Changing a nanobody against an AlpA family transcriptional regulator

Target, an AlpA family transcriptional regulator from Pseudomonadota: MNPSNSGAPAQRESFLRLPAVEQQTGLKKSAIYAGAKVGRFPQPVRLSRRCVVWRDSEIQQWIAERVAASQAPNATNSGAMLK

Starting nanobody, numbered sequentially along the chain: QVQLVESGGGLVQAGGSLRLSCAASGLTFSDYDVGWFRQAPGKEREFVAAILRSGFTIYADSVKGRFTISRDNSKNTQYLQMNSLKPEDTAVYYCAAWKRGGVGGGYITAYWGQGTQVTVSS

Co-folded model of the target and the binder:
């Protein structure tokens, strides 16, 4: 659901499994875990022995931070590409 | 042909409030994640706040509790309410819209506004 009012007081955290993380970030499993190991990608959360997830809020913030880095000062305002 | 136009910037005393607006033409905000970034002199552009297509909001730690992002899809406009402003919030604020492009989402397509100056005096 897409609430038009973003200021909901108790915004609930969602969790993403690895396939969703890969789809949203464009990264493969190996890059995701390598980045997490060195602190350049959000840390996973272990919910059980077989269930590892990521906080959606952290994934989306990582994406937004990559967008911030996509345009240097005085760059043209044309859809910049970032992998 | 895409344009993002920011407004609402200006000079304000510390502790004050401002509301930034960003109106889009040439794209439909409801198809994008949208947000605000800022760049102070001599610093790299940094993330401030976003409201995703799902309606989920995210904020940089430095602005949580003080800034509120929202959007009105019927007006193709997003807003940033900035309360309890500090001199450290002084920057050019940029509106942006982005989404994954290409098959499998291999690229991020981003559009940027020209920016609006916010100056917070002590």
């Amino acid at each position: 659901m897409n609430p038009s009012n973003s200021g909901a007081p108790a915004q609930r955290e969602s969790f993403l499994r690895l396939p969703a993380v890969e789809q949203q970030t464009g990264l493969k499993k190996s890059a995701i875990y390598a980045g997490a190991k060195v602190g350049r990608f959000p840390q996973p959360v272990r919910l059980s022995r077989r269930c590892v997830v990521w906080r959606d809020s952290e994934i989306q913030q990582w994406i937004a931070e990559r967008v911030a880095a996509s345009q240097a000062p005085n760059a043209t305002n044309s859809g910049a590409m970032l992998k | 042909q895409v344009q993002l136009v920011e407004s609402g910037g200006g000079l304000v005393q510390a502790g004050g409030s401002l509301r930034l607006s960003c109106a889009a033409s040439g794209l439909t905000f409801s198809d994008y994640d949208v947000g605000w970034f800022r760049q102070a002199p001599g610093k790299e552009r940094e993330f401030v706040a976003a409201i995703l297509r799902s309606g989920f909001t995210i904020y940089a730690d430095s602005v949580k509790g003080r800034f509120t992002i929202s959007r009105d899809n019927s007006k193709n406009t997003q807003y940033l309410q900035m309360n309890s402003l500090k001199p450290e919030d002084t920057a050019v604020y940029y509106c942006a819209a982005w989404k994954r492009g290409g098959v499998g989402g291999g690229y991020i397509t981003a559009y940027w506004g020209q920016g609006t100056q916010v100056t917070v005096s002590s």

Nothing here was measured: all structures and outcomes are computed predictions.

If I introduce F56L, Y107D and A110V into the starting nanobody, does predicted binding go down?

Prediction: No, it goes up sharply. The starting design has no credible placement on the target. Now L56 in CDR2 rests against target S57, and V110 in CDR3 against target V67, a natural hydrophobic partner. D107 makes no lasting contact. The three changes share the credit, and this candidate becomes the incumbent.

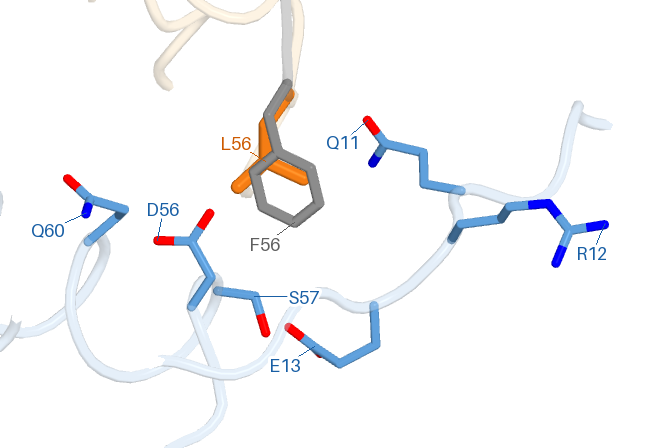
F56L near target Q11, S57 and Q60, with the old side chain gray, the new one orange and target residues blue. Here and below, any dashes link polar atoms that lie close in one sampled model; the text goes by what most predictions agree on, which may be fewer bonds.

Up, down or flat: how do F29V, W98Y, R100L and T109E affect predicted binding?

Prediction: Up. In CDR3, Y98 keeps tryptophan's contact with target V67 using a smaller ring. L100 trades arginine's hydrogen bonds to the target's Q24 and T25 backbone for packing against Q24, so those bonds appear dispensable. Positions 29 and 109 stay off the target. This candidate is the new incumbent.

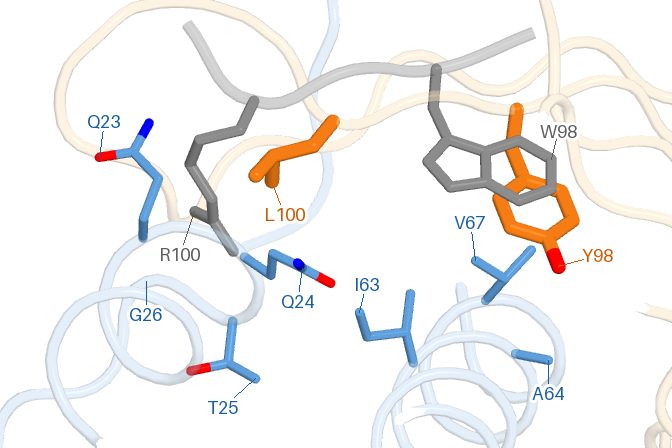
R100L and W98Y with target Q24, T25 and V67.

Which way does predicted affinity move with L56T, Y59P and Y111G?

Prediction: Steeply downward. Leucine 56 lay against target Q11 and S57, whereas the shorter threonine only grazes Q11. Framework F47 also loses target E65. Positions 59 and 111 make only glancing contacts before and after, though proline and glycine could disturb the nanobody's backbone.

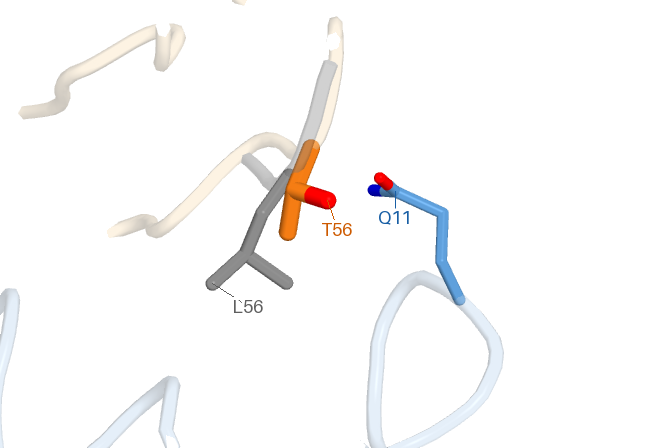
L56T beside target Q11, with the old binder overlaid on the new pose.

If I introduce L52Y, L56F, Y59P and I108F, does predicted binding fall?

Prediction: Yes, drastically, and no reliable pose remains. Three aliphatic side chains become aromatic: L52 against target Q60, L56 against target Q11 and S57, and I108 against target V67. The rings may be too bulky, but the proline could also be responsible.

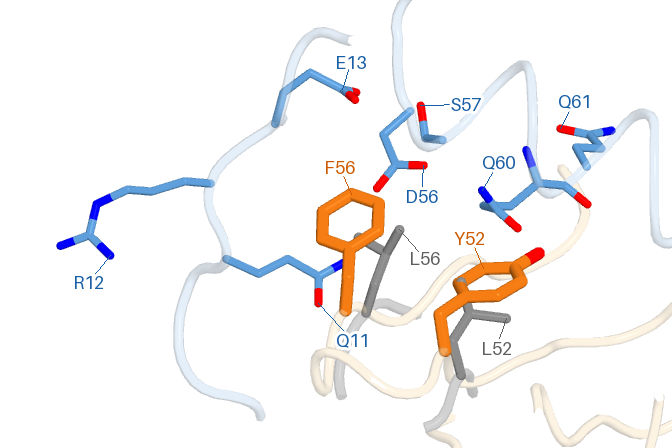
L56F and L52Y near target Q11, S57 and Q60.

Up, down or flat: what do G55T, D107Y and V110K do to predicted binding?

Prediction: Far down, with no dependable pose. Lysine puts a charge where V110 met the target's hydrophobic V67, a plausible cause. G55 only brushed target Q11 and D107 had no stable partner, so their contacts explain little.

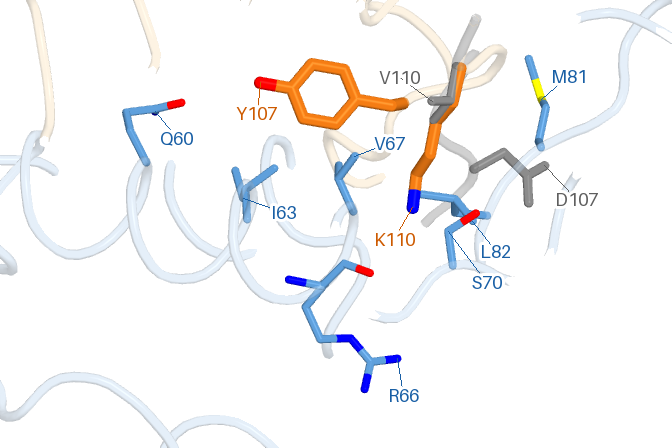
V110K and D107Y overlaid on the earlier pose, near target V67, M81 and L82.

Where does predicted affinity go with G55S, L100D, G106R and D107N?

Prediction: Downward, and the nanobody docks differently. Position 100 leaves target Q24 and, as aspartate, forms a salt bridge with target R17. R106 and N107 skim the region around target F15, while S55 touches nothing consistently. The new charge pair apparently cannot make up for the old arrangement.

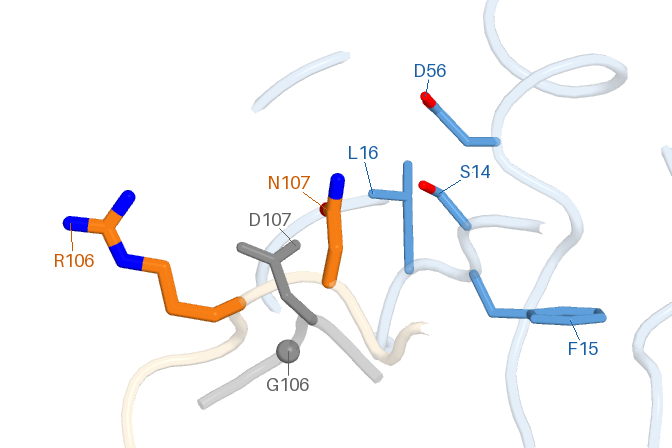
G106R and D107N near target S14, F15 and L16, with the old binder overlaid on the new pose.

If I introduce D33I, L52F and Y111N, does predicted binding drop?

Prediction: Yes, severely, leaving no trustworthy placement. L52 lay against target Q60, which D33 in CDR1 also grazed, so larger hydrophobic groups may crowd that glutamine. Y111 only brushed target A75, but its replacement cannot be cleared of blame.

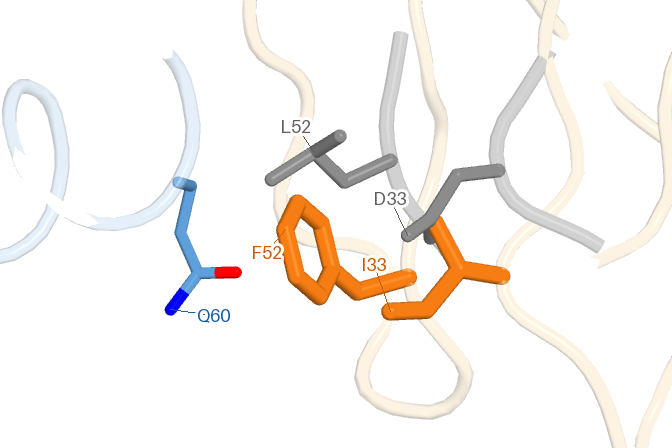
L52F and D33I around target Q60.

Up, down or flat: how does predicted binding respond to G101F, G102D and G104Q?

Prediction: Down. None of the new CDR3 side chains finds a steady partner, and the light contacts of G102 with target Q23 and G104 with target G26 disappear. Although D107 gains contact with target K83, the loop may need some of the backbone freedom that glycine allows.

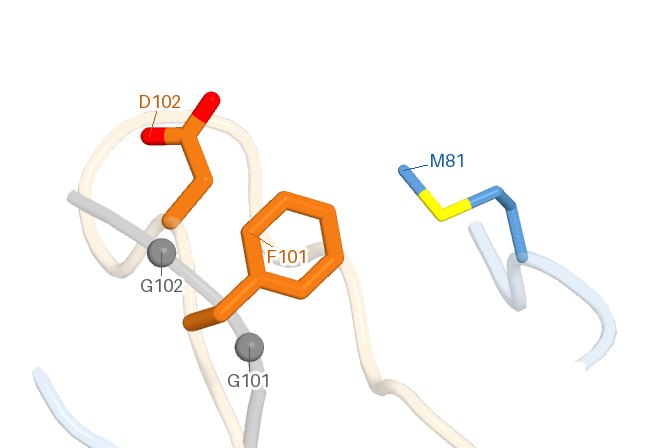
G101F and G102D near target M81.

In which direction do R53S, K99R and G102P move predicted affinity?

Prediction: Upward. Positions 53 and 99 stay clear of the target. Position 102 exchanges a faint contact with target Q23 for one with M81, and the nanobody's G105 gains a backbone hydrogen bond with target Q23. Proline may steady the loop in a useful shape, though its effect is not isolated. This candidate takes over as incumbent.

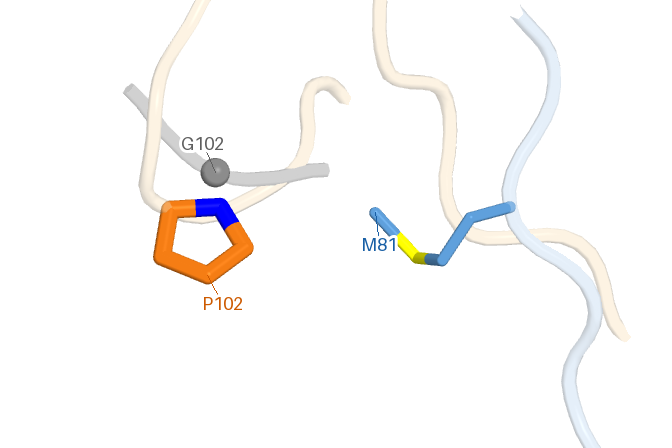
G102P beside target M81.

If I introduce Y98I, G105S and I108M, does predicted binding weaken?

Prediction: Yes, greatly, and no convincing pose survives. Y98 covered target A64 and V67, G105 bonded to target Q23, and I108 lay against target V67 and L82 while bonding to the L82 backbone. Isoleucine and methionine are hydrophobic too, so shape may matter here, as may glycine's flexibility.

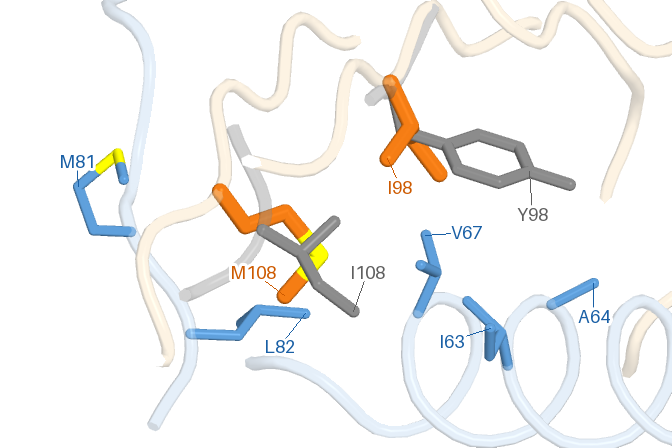
I108M and Y98I overlaid on the earlier pose, near target A64, V67 and L82.

Up, down or flat: what happens to predicted binding with D33S, L56D and G104R?

Prediction: Sharply down. The nanobody's new D56 sits near the target's own D56, and R104 near target K28, so both probably meet repulsion. S33 loses a slight touch on target Q60. The nanobody's F47, I58 and G105 also lose their holds on target E65, Q61 and Q23, respectively.

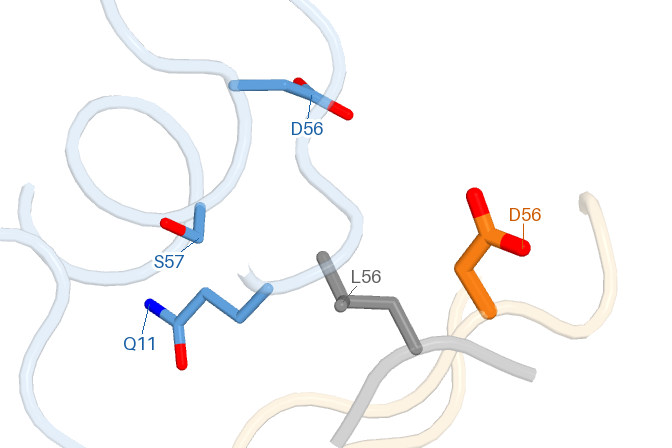
L56D with target Q11, D56 and S57.

Which way does predicted affinity shift with T57A, G101P, G106A and V110M?

Prediction: Far downward, in a displaced pose. The nanobody's T57 hydrogen-bonded to target Q11; alanine lacks the hydroxyl and loses contact altogether. M110 still reaches target V67 but gives up valine's packing on L82 and backbone bond to A80. P101 and A106 make no steady contact, and both the G105 bond and I108's packing on target V67 vanish.

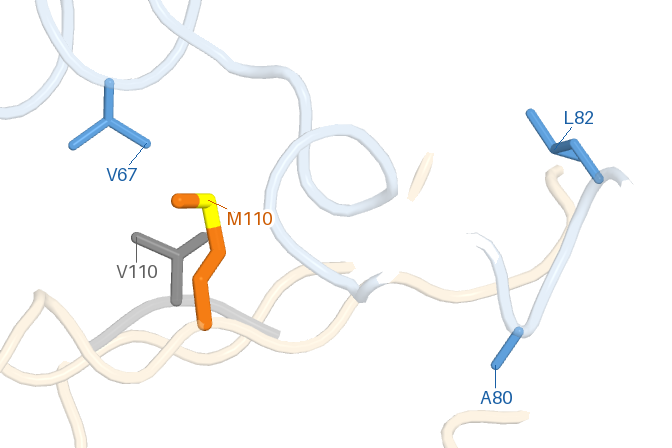
V110M with target V67, A80 and L82.

If I introduce L52Y, T57K and E109I, does predicted binding decline?

Prediction: Yes, steeply, with no believable pose. The changes put a ring beside target Q60, remove the threonine bonded to target Q11, and replace a glutamate that by now lies against target M81. Isoleucine might seem suited to methionine, but any benefit is hidden in this combination.

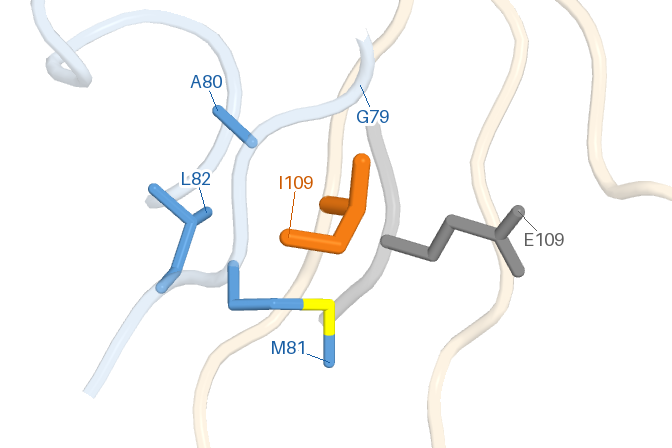
E109I overlaid on the earlier pose, near target A80, M81 and L82.

Up, down or flat: how do L56M, Y98L and G106D affect predicted binding?

Prediction: Down a long way, without a settled pose. Y98's ring over target A64 and V67 again gives way to an aliphatic group, and flexible methionine replaces the leucine at target Q11 and S57. Aspartate may also fit poorly where G106 skimmed target T25, G26, L82 and K83.

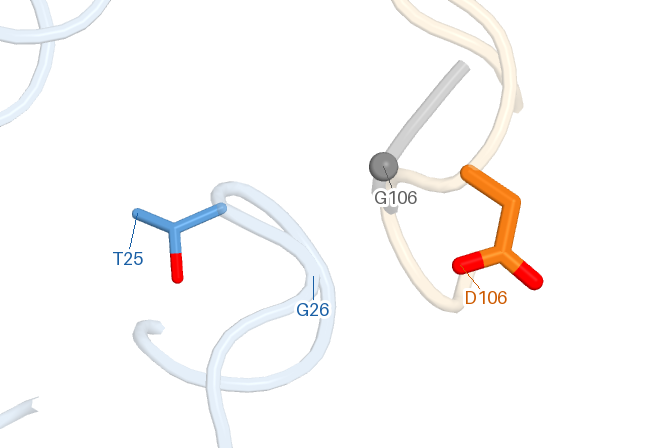
G106D overlaid on the earlier pose, near target T25 and G26.

Where do L52Q, L56Y and Y111N take predicted affinity?

Prediction: Sharply downward. Locally, CDR2 looks sound: Q52 adds a hydrogen bond to target Q60, and Y56 retains target Q11 and S57. But N111 loses tyrosine's packing on target G79, and the nanobody's F47, I58 and G105 lose contacts. Those losses seem to outweigh both the new bond and Y98's added contact with target I63.

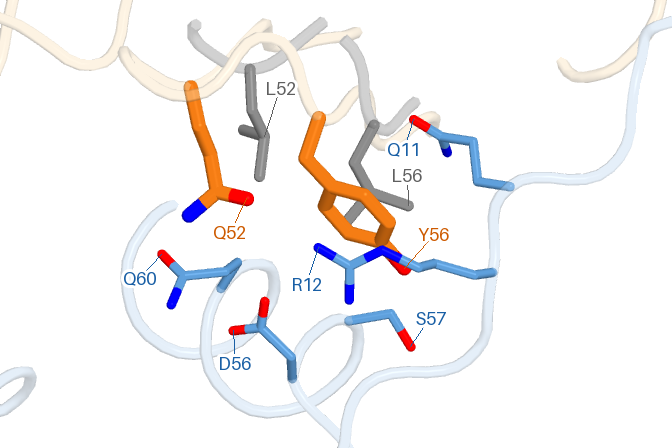
L56Y and L52Q with target Q11, S57 and Q60.

If I introduce G106R, D107F and V110A, does predicted binding go down?

Prediction: Yes, by a wide margin, and the pose shifts. Phenylalanine cannot keep the salt bridge that D107 makes with target K83 in the incumbent. Alanine loses valine's hold on target V67, A80 and L82, probably because it is too short. R106 gains a backbone bond to target L82 and L100 reaches target I63, but G105's bond to target Q23 is lost.

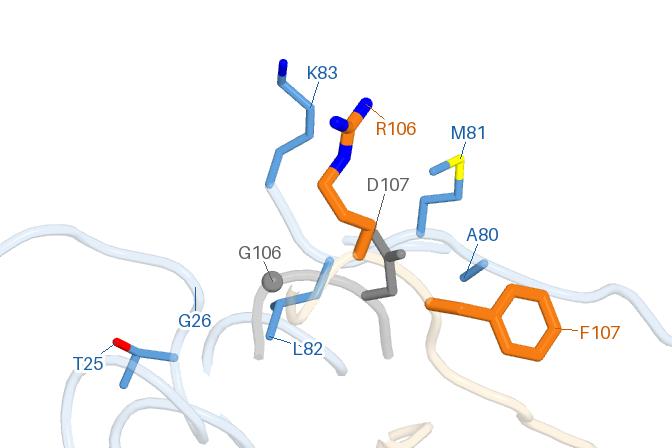
G106R and D107F near target T25, G26, M81, L82 and K83.

The best design overall is the incumbent carrying F29V, R53S, F56L, W98Y, K99R, R100L, G102P, Y107D, T109E and A110V. It is predicted to bind far better than the start, though its modelled interface is only moderately certain.

Final sequence: QVQLVESGGGLVQAGGSLRLSCAASGLTVSDYDVGWFRQAPGKEREFVAAILSSGLTIYADSVKGRFTISRDNSKNTQYLQMNSLKPEDTAVYYCAAYRLGPVGGGDIEVYWGQGTQVTVSS

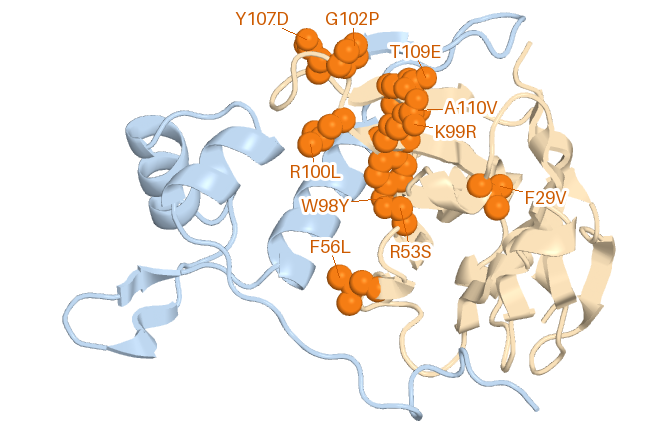
The whole final complex, with the target pale blue, the binder pale orange and side chains that differ from the start as orange spheres.

What does this target want? Because changes always came in groups, preferences at single positions remain inferences. The predictions favor hydrophobic cover for the target helix around A64 and V67: an aromatic at nanobody position 98, branched aliphatics at I108 and V110, and framework F37, F47 and W112. Framework R45 adds hydrogen bonds to the target's A68 and S70 backbone.

In CDR3, they favor I108 and V110 pairing backbones with the target's A80 to L82 strand, an acidic D107 facing target K83, E109 against target M81 and Y111 against target G79. Earlier in the loop, they favor L100 beside target Q24, proline at 102, and glycines at 104 to 106, with G105 bonded to target Q23. In CDR2, they favor leucines at 52 and 56, I58 along target S57, Q60 and Q61, and T57 hydrogen-bonded to target Q11.

They disfavor rings at nanobody positions 52 and 56, charge or a different size at 110, and like charges near target D56 or K28. They also weigh against gaining one hydrogen bond or salt bridge at the cost of several established contacts.